Tuning an antibody Fv against a secreted protein

This site on a secreted protein mixes greasy side chains with charged ones across several strands and loops. A binder must cover the oily patches without leaving buried charges or backbone groups unpaired.

Target: MKRVVFLLGIFISTASNAQSITTHRYNCGEFRLEMIENSMSKINGEFVTSQKIAALGSGGMKMDMTLMPASNGKMYGFEYIHPDGSKKRWLNVELIRRDMDAPRLIGSFDCKKISD

Starting heavy chain (HC) and light chain (LC): VH: QVQLQQSDAELVKPGASVKISCKASGYSSVFRAIHWAKQKPEQGLEWIGYIDLYTGRTKYNEKFKGKATLTADKSSSTAYMQLNSLTSEDSAVYFCKRFLDEHWGQGTTLTVSS VL: DIQMTQSPASLSVSVGETVTITCRASENIIRILAWYQQKQGKSPQLLVYAASDLADGVPSRFSGSGSGTQYSLKINSLQSEDFGSYYCQHLKLSVSTFGGGTRLEIK

Modelled complex:
Amino acid sequence: MKRVVFLLGIFISTASNAQSITTHRYNCGEFRLEMIENSMSKINGEFVTSQKIAALGSGGMKMDMTLMPASNGKMYGFEYIHPDGSKKRWLNVELIRRDMDAPRLIGSFDCKKISD
Amino acid sequence: QVQLQQSDAELVKPGASVKISCKASGYSSVFRAIHWAKQKPEQGLEWIGYIDLYTGRTKYNEKFKGKATLTADKSSSTAYMQLNSLTSEDSAVYFCKRFLDEHWGQGTTLTVSS
Amino acid sequence: DIQMTQSPASLSVSVGETVTITCRASENIIRILAWYQQKQGKSPQLLVYAASDLADGVPSRFSGSGSGTQYSLKINSLQSEDFGSYYCQHLKLSVSTFGGGTRLEIK
Repeated sequence: MKRVVFLLGIFISTASNAQSITTHRYNCGEFRLEMIENSMSKINGEFVTSQKIAALGSGGMKMDMTLMPASNGKMYGFEYIHPDGSKKRWLNVELIRRDMDAPRLIGSFDCKKISD
Repeated sequence: QVQLQQSDAELVKPGASVKISCKASGYSSVFRAIHWAKQKPEQGLEWIGYIDLYTGRTKYNEKFKGKATLTADKSSSTAYMQLNSLTSEDSAVYFCKRFLDEHWGQGTTLTVSS
Repeated sequence: DIQMTQSPASLSVSVGETVTITCRASENIIRILAWYQQKQGKSPQLLVYAASDLADGVPSRFSGSGSGTQYSLKINSLQSEDFGSYYCQHLKLSVSTFGGGTRLEIK
């Protein structure tokens, strides 16, 4: 995970290597999604336990995330979808059960991008 | 384990306001929003809206805008619903719940009677 | 907003019979649908989520099915403890709507 590091002190330093960490934030219904450059995303402040990013065409993306477990002990999946050429984005919420072949979709939430 | 405890039943006069509480114990989950629903006697459930306990952000069913106001106190993990300008149409049981939670609050009965 | 039409509004049946309750959504809700059971004077209890998956502890005589805009809850071999009200709920598009409910009476 890359973090922005600021060196506080004398401005005459030529070190300008404070890394800027780009974060894209979305309100997806009751969920706040934070996508952090070179890092795991956060769902409502919890770092996800896994993530996988896939391109959707030239301008879209899909991000699959898991909380295995979430802080309540249950296992969840989150699927962010931004289709190529669309202004619509949404977050699918999935329940992961160990006795099932695949996660089950239990909610879908429109996302709106917010400023940092 | 999350439990949702609601405030006691209320008997109020028309035109008054009431504030119903829903305290979440054991809150430590990514599912931090509290949803509210209304059920009039012998009728179905109506979704009112939700509030995020951490940020205070809300969303309302359009039918309840102006009638209901949702607030939260994150230090006590308590959500509140204020109902204004009460009429007999507001007499109902009001439930709080979390997203797809197996446990709802026990309900708060509101009776509006002259 | 998505409209949910639930039918029948009430149903009187005998123990041992099979019951089917339906919900129709005004648009495709992609199986993001839950079913609840509510006993008189009690809070609703989750029966089914994701259209077809039983919540923990729910007897296997309950089953959910459907896709697109049409969904059903089936109760095989009805038991006396199954009477009460049943509600569907969609969970799509950051808002939620309940069906109108079905009162199941045992005769």

Numbering runs sequentially along each chain. All structures and outcomes here were computed, not measured. Each round applied swaps to the template, the best design so far.

Round 1. HC F99L came with LC D53F and S94T. HC F99 had rested against target E30, I106, G107 and F109, LC D53 had salt-bridged target R104, and LC S94 had hydrogen-bonded the target backbone. These swaps were predicted to be highly detrimental to binding. No reliable pose emerged, so lost aromatic packing and charge pairing were only suspects.

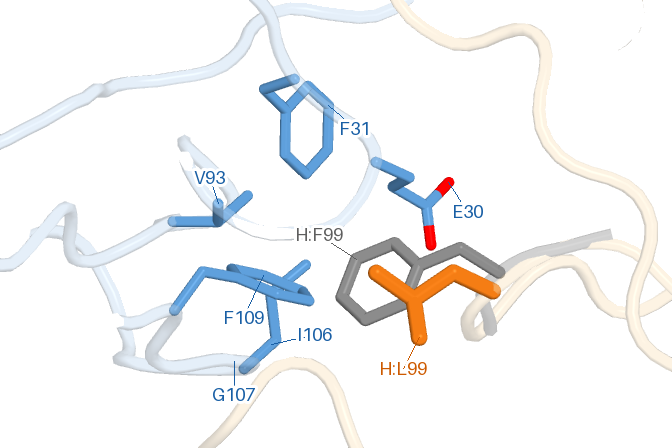
HC F99L overlaid on the template's pose (old side chain gray, new orange), with target E30, I106 and F109 in blue. Here and below, any dashes link polar atoms that lie close in one sampled model; the text goes by what most predictions agree on, which may be fewer bonds.

Round 2. HC D52Y and R57K joined LC R31Q. HC R57 had touched target N27 and bonded the G29 backbone, while the other two only grazed the target. The predicted outcome was a large loss of binding. The model could not place the variant confidently, and no single swap could be blamed.

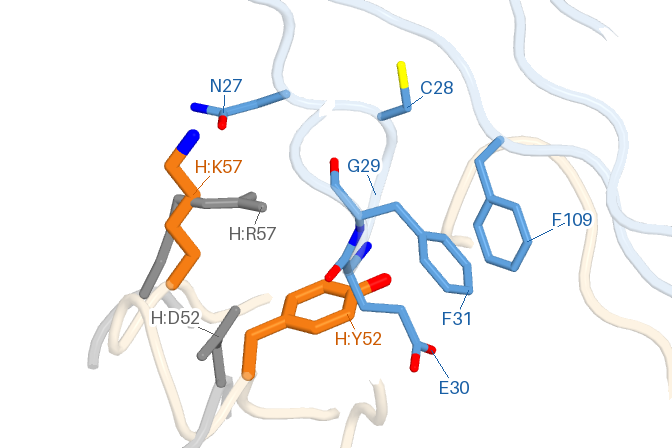
HC R57K and D52Y overlaid near target N27, G29 and E30.

Round 3. HC Y50W replaced a tyrosine hydrogen-bonded to the backbone of target G29 and E30. Think of it as a steep downgrade to predicted binding. No dependable pose remained, perhaps because tryptophan was too bulky for this polar spot.

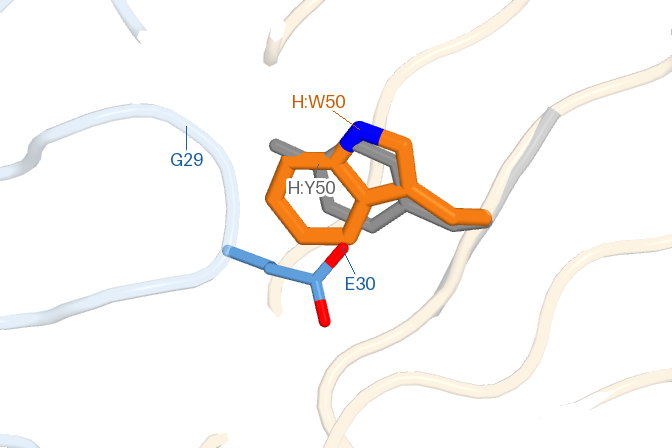
HC Y50W overlaid near target G29 and E30.

Round 4. HC R57L accompanied LC L91T and S94L. The arginine had bonded the backbone of target G29, and both LC residues that of target S108. The combination was predicted to harm binding severely. With the pose uncertain, the contacts could not explain why.

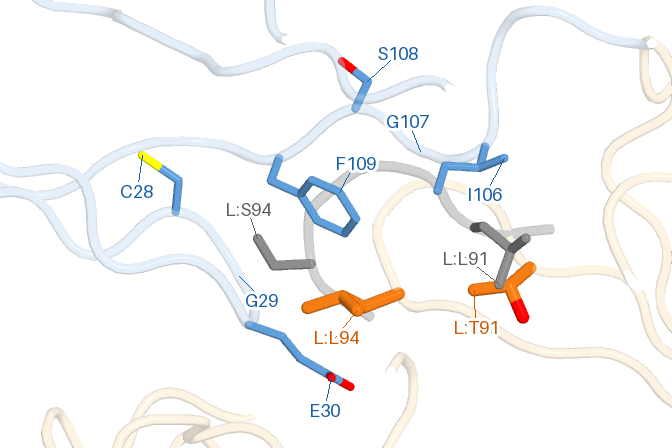
LC S94L and L91T beside target E30, S108 and F109.

Round 5. HC F31V shortened a residue nestled among target F31, Y76 and V93. The computed outcome was a major loss of binding. No convincing pose formed; valine probably could not fill this hydrophobic pocket.

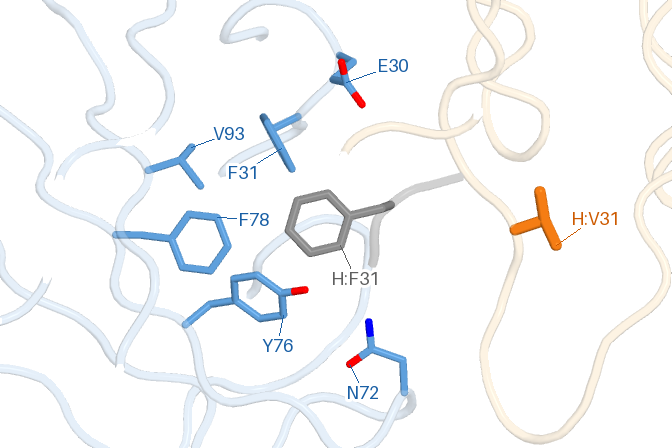
HC F31V overlaid near target F31, Y76 and V93.

Round 6. LC R31Y changed a residue that merely brushed target L105. It amounted to a sharp downgrade in modelled binding. The pose became unreliable, which so faint a contact did not explain.

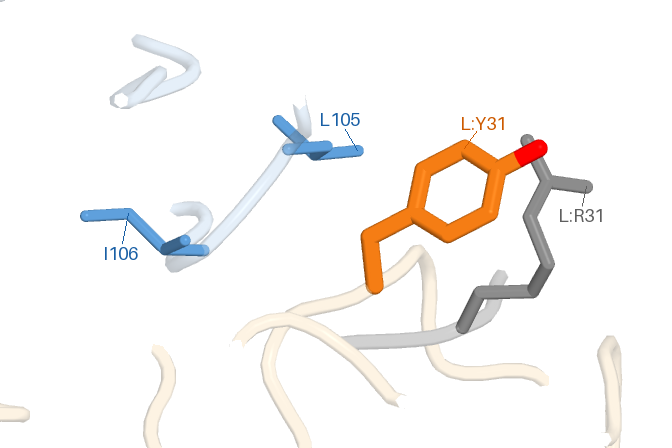
LC R31Y overlaid near target L105 and I106.

Round 7. HC F31I put isoleucine in place of the ring that met target F31, Y76 and V93. It was predicted to be very damaging to binding, leaving no trustworthy pose. Together with valine, this suggested that the pocket needed a ring's size and flatness as well as its greasiness.

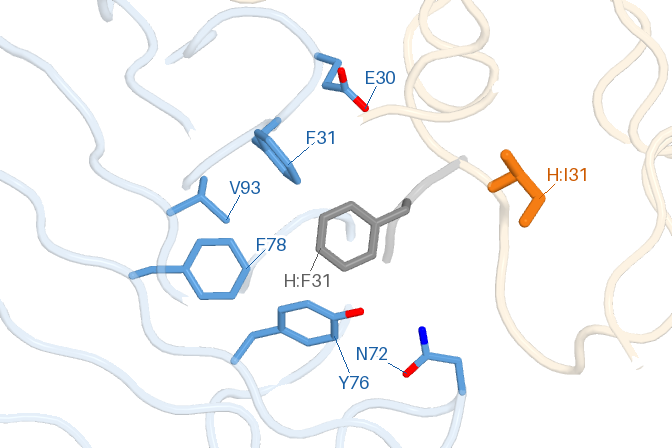
HC F31I overlaid near target F31, Y76 and F78.

Round 8. HC Y50K exchanged the tyrosine at target G29 and E30 for lysine. The outcome was a predicted gain in binding, and this became the template. Lysine lay against target E30, although the tyrosine's hydrogen bonds vanished, as did one from LC S94 to target S108. A slender, positive side chain plausibly suited the glutamate where tryptophan had not.

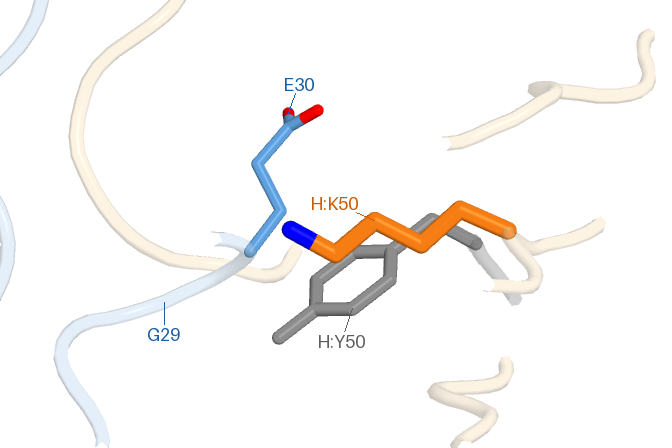
HC Y50K beside target G29 and E30.

Round 9. LC L93N altered a residue paired backbone to backbone with target S108. Think of it as an upgrade to predicted binding, and it was carried forward. Asparagine kept that bond, and HC E102 gained a salt bridge to target K74. A polar side chain may have suited this strand better, though the local contacts showed no clear cause.

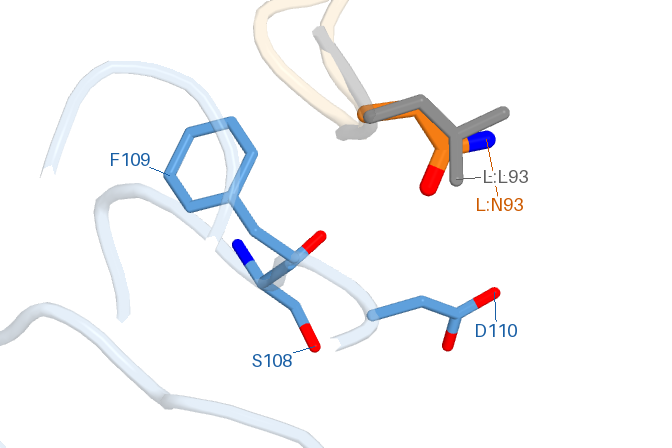
LC L93N beside target S108, F109 and D110.

Round 10. HC T55W, HC L100W and LC N93Y replaced residues that had respectively grazed target R32, touched I106 and bonded S108. The trio was predicted to be strongly detrimental to binding. No settled pose appeared, possibly because the added rings crowded the interface.

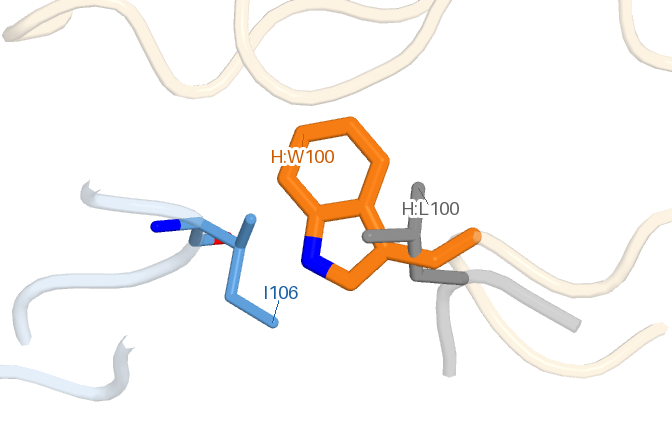
HC L100W overlaid near target I106.

Round 11. LC D53N neutralized the aspartate that contacted target M100 and salt-bridged R104. The modelled outcome was a large loss of binding. Asparagine hardly reached target R104, while HC V30 gained contact with target F31. Since the shape changed little, the missing charge was the likely cause.

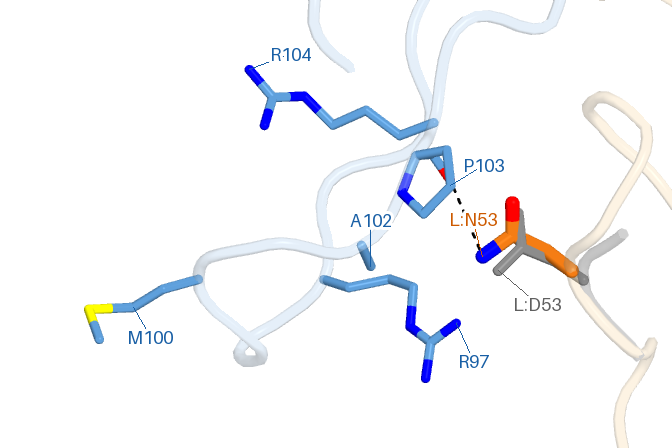
LC D53N beside target R97, M100 and R104.

Round 12. LC Y49F removed the hydroxyl from a framework residue resting on target L95. Think of it as neutral for predicted binding; the template stayed. Phenylalanine met target L95 and M100, suggesting that the ring sufficed. Elsewhere, HC S29 lost its packing with target E46, and HC E102 its bridge to target K74.

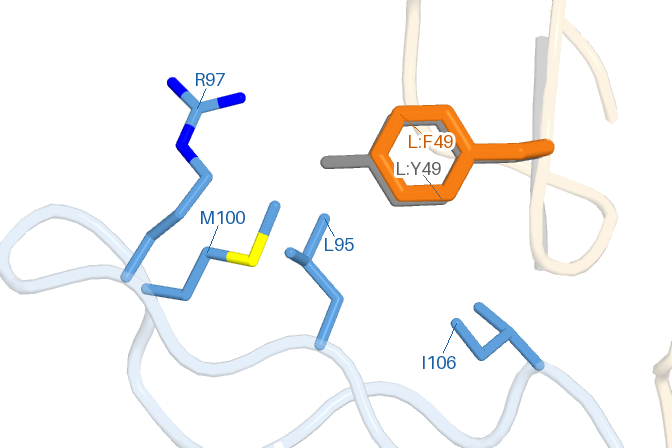
LC Y49F beside target L95 and M100.

Round 13. HC K50Y and L100P came with LC S96W. The lysine had by now salt-bridged target E30, the leucine had touched target I106, and the serine had no consistent partner. The set was predicted to benefit binding and became the template. The restored tyrosine bonded the backbone of target G29, proline met target Y76, and tryptophan made no lasting target contact. HC F31, HC F99 and LC L91 gained packing on target F78, V93 and F109 respectively, while HC S29 lost packing on target E46. The loops may have seated more snugly, but no swap could be credited alone.

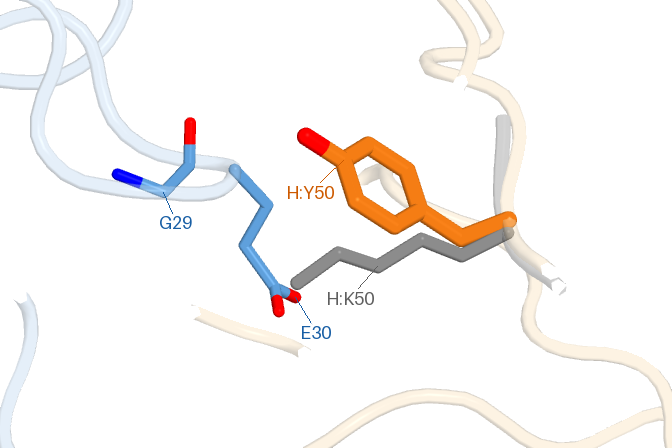
HC K50Y beside target G29 and E30.

Round 14. HC P100Y replaced the proline lying against target Y76. The predicted outcome was a loss of binding. Tyrosine reached target L95 and I106 instead, while LC I32 and S94 lost packing on target S108 and F109 respectively. Its bulk may have displaced the LC.

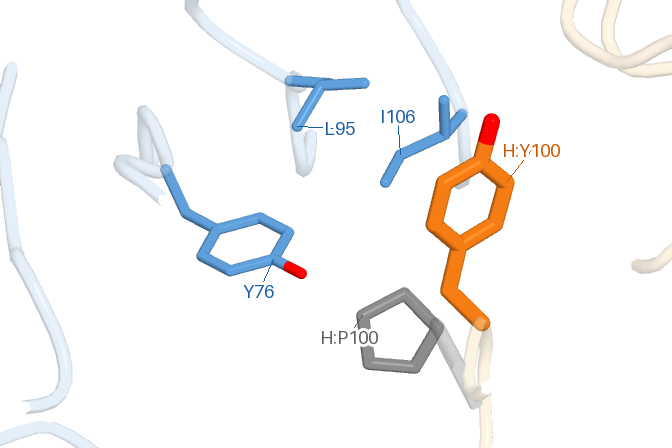
HC P100Y beside target Y76, L95 and I106.

Round 15. LC S94N enlarged a serine that touched target G29, E30 and F109 and hydrogen-bonded E30. It was a downgrade to expected binding, and the template stayed. Asparagine retained those contacts, so they did not explain the result, although HC V30 lost touch with target F78.

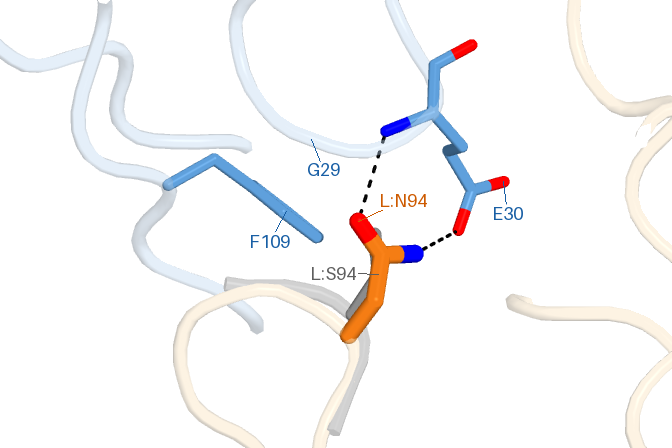
LC S94N beside target G29, E30 and F109.

The best design came from round 13. It differed from the start by HC L100P, LC L93N and LC S96W, and was predicted to bind far better, with a confidently modelled interface.

Final design: VH: QVQLQQSDAELVKPGASVKISCKASGYSSVFRAIHWAKQKPEQGLEWIGYIDLYTGRTKYNEKFKGKATLTADKSSSTAYMQLNSLTSEDSAVYFCKRFPDEHWGQGTTLTVSS VL: DIQMTQSPASLSVSVGETVTITCRASENIIRILAWYQQKQGKSPQLLVYAASDLADGVPSRFSGSGSGTQYSLKINSLQSEDFGSYYCQHLKNSVWTFGGGTRLEIK

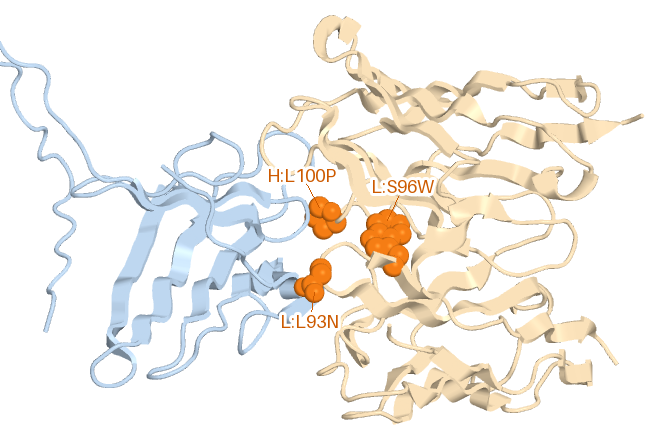
The final complex, with the target pale blue, the binder pale orange and changed side chains as orange spheres.

The predictions favored an aromatic core, with HC F31 against target F31, Y76 and F78, and HC F99 against target V93, I106 and F109, although HC F99 was never swapped alone. Around it they favored an acid at LC 53 for target R104, either tyrosine or phenylalanine at LC 49, and tyrosine or lysine at HC 50 beside target E30. Asparagine suited LC 93 along the target strand, serine suited LC 94, and proline suited HC 100 in the company of HC Y50 and LC W96. They argued against trading the HC F31 ring for a branched side chain, neutralizing LC D53, or placing tryptophan at HC 50 or tyrosine at HC 100 or LC 31.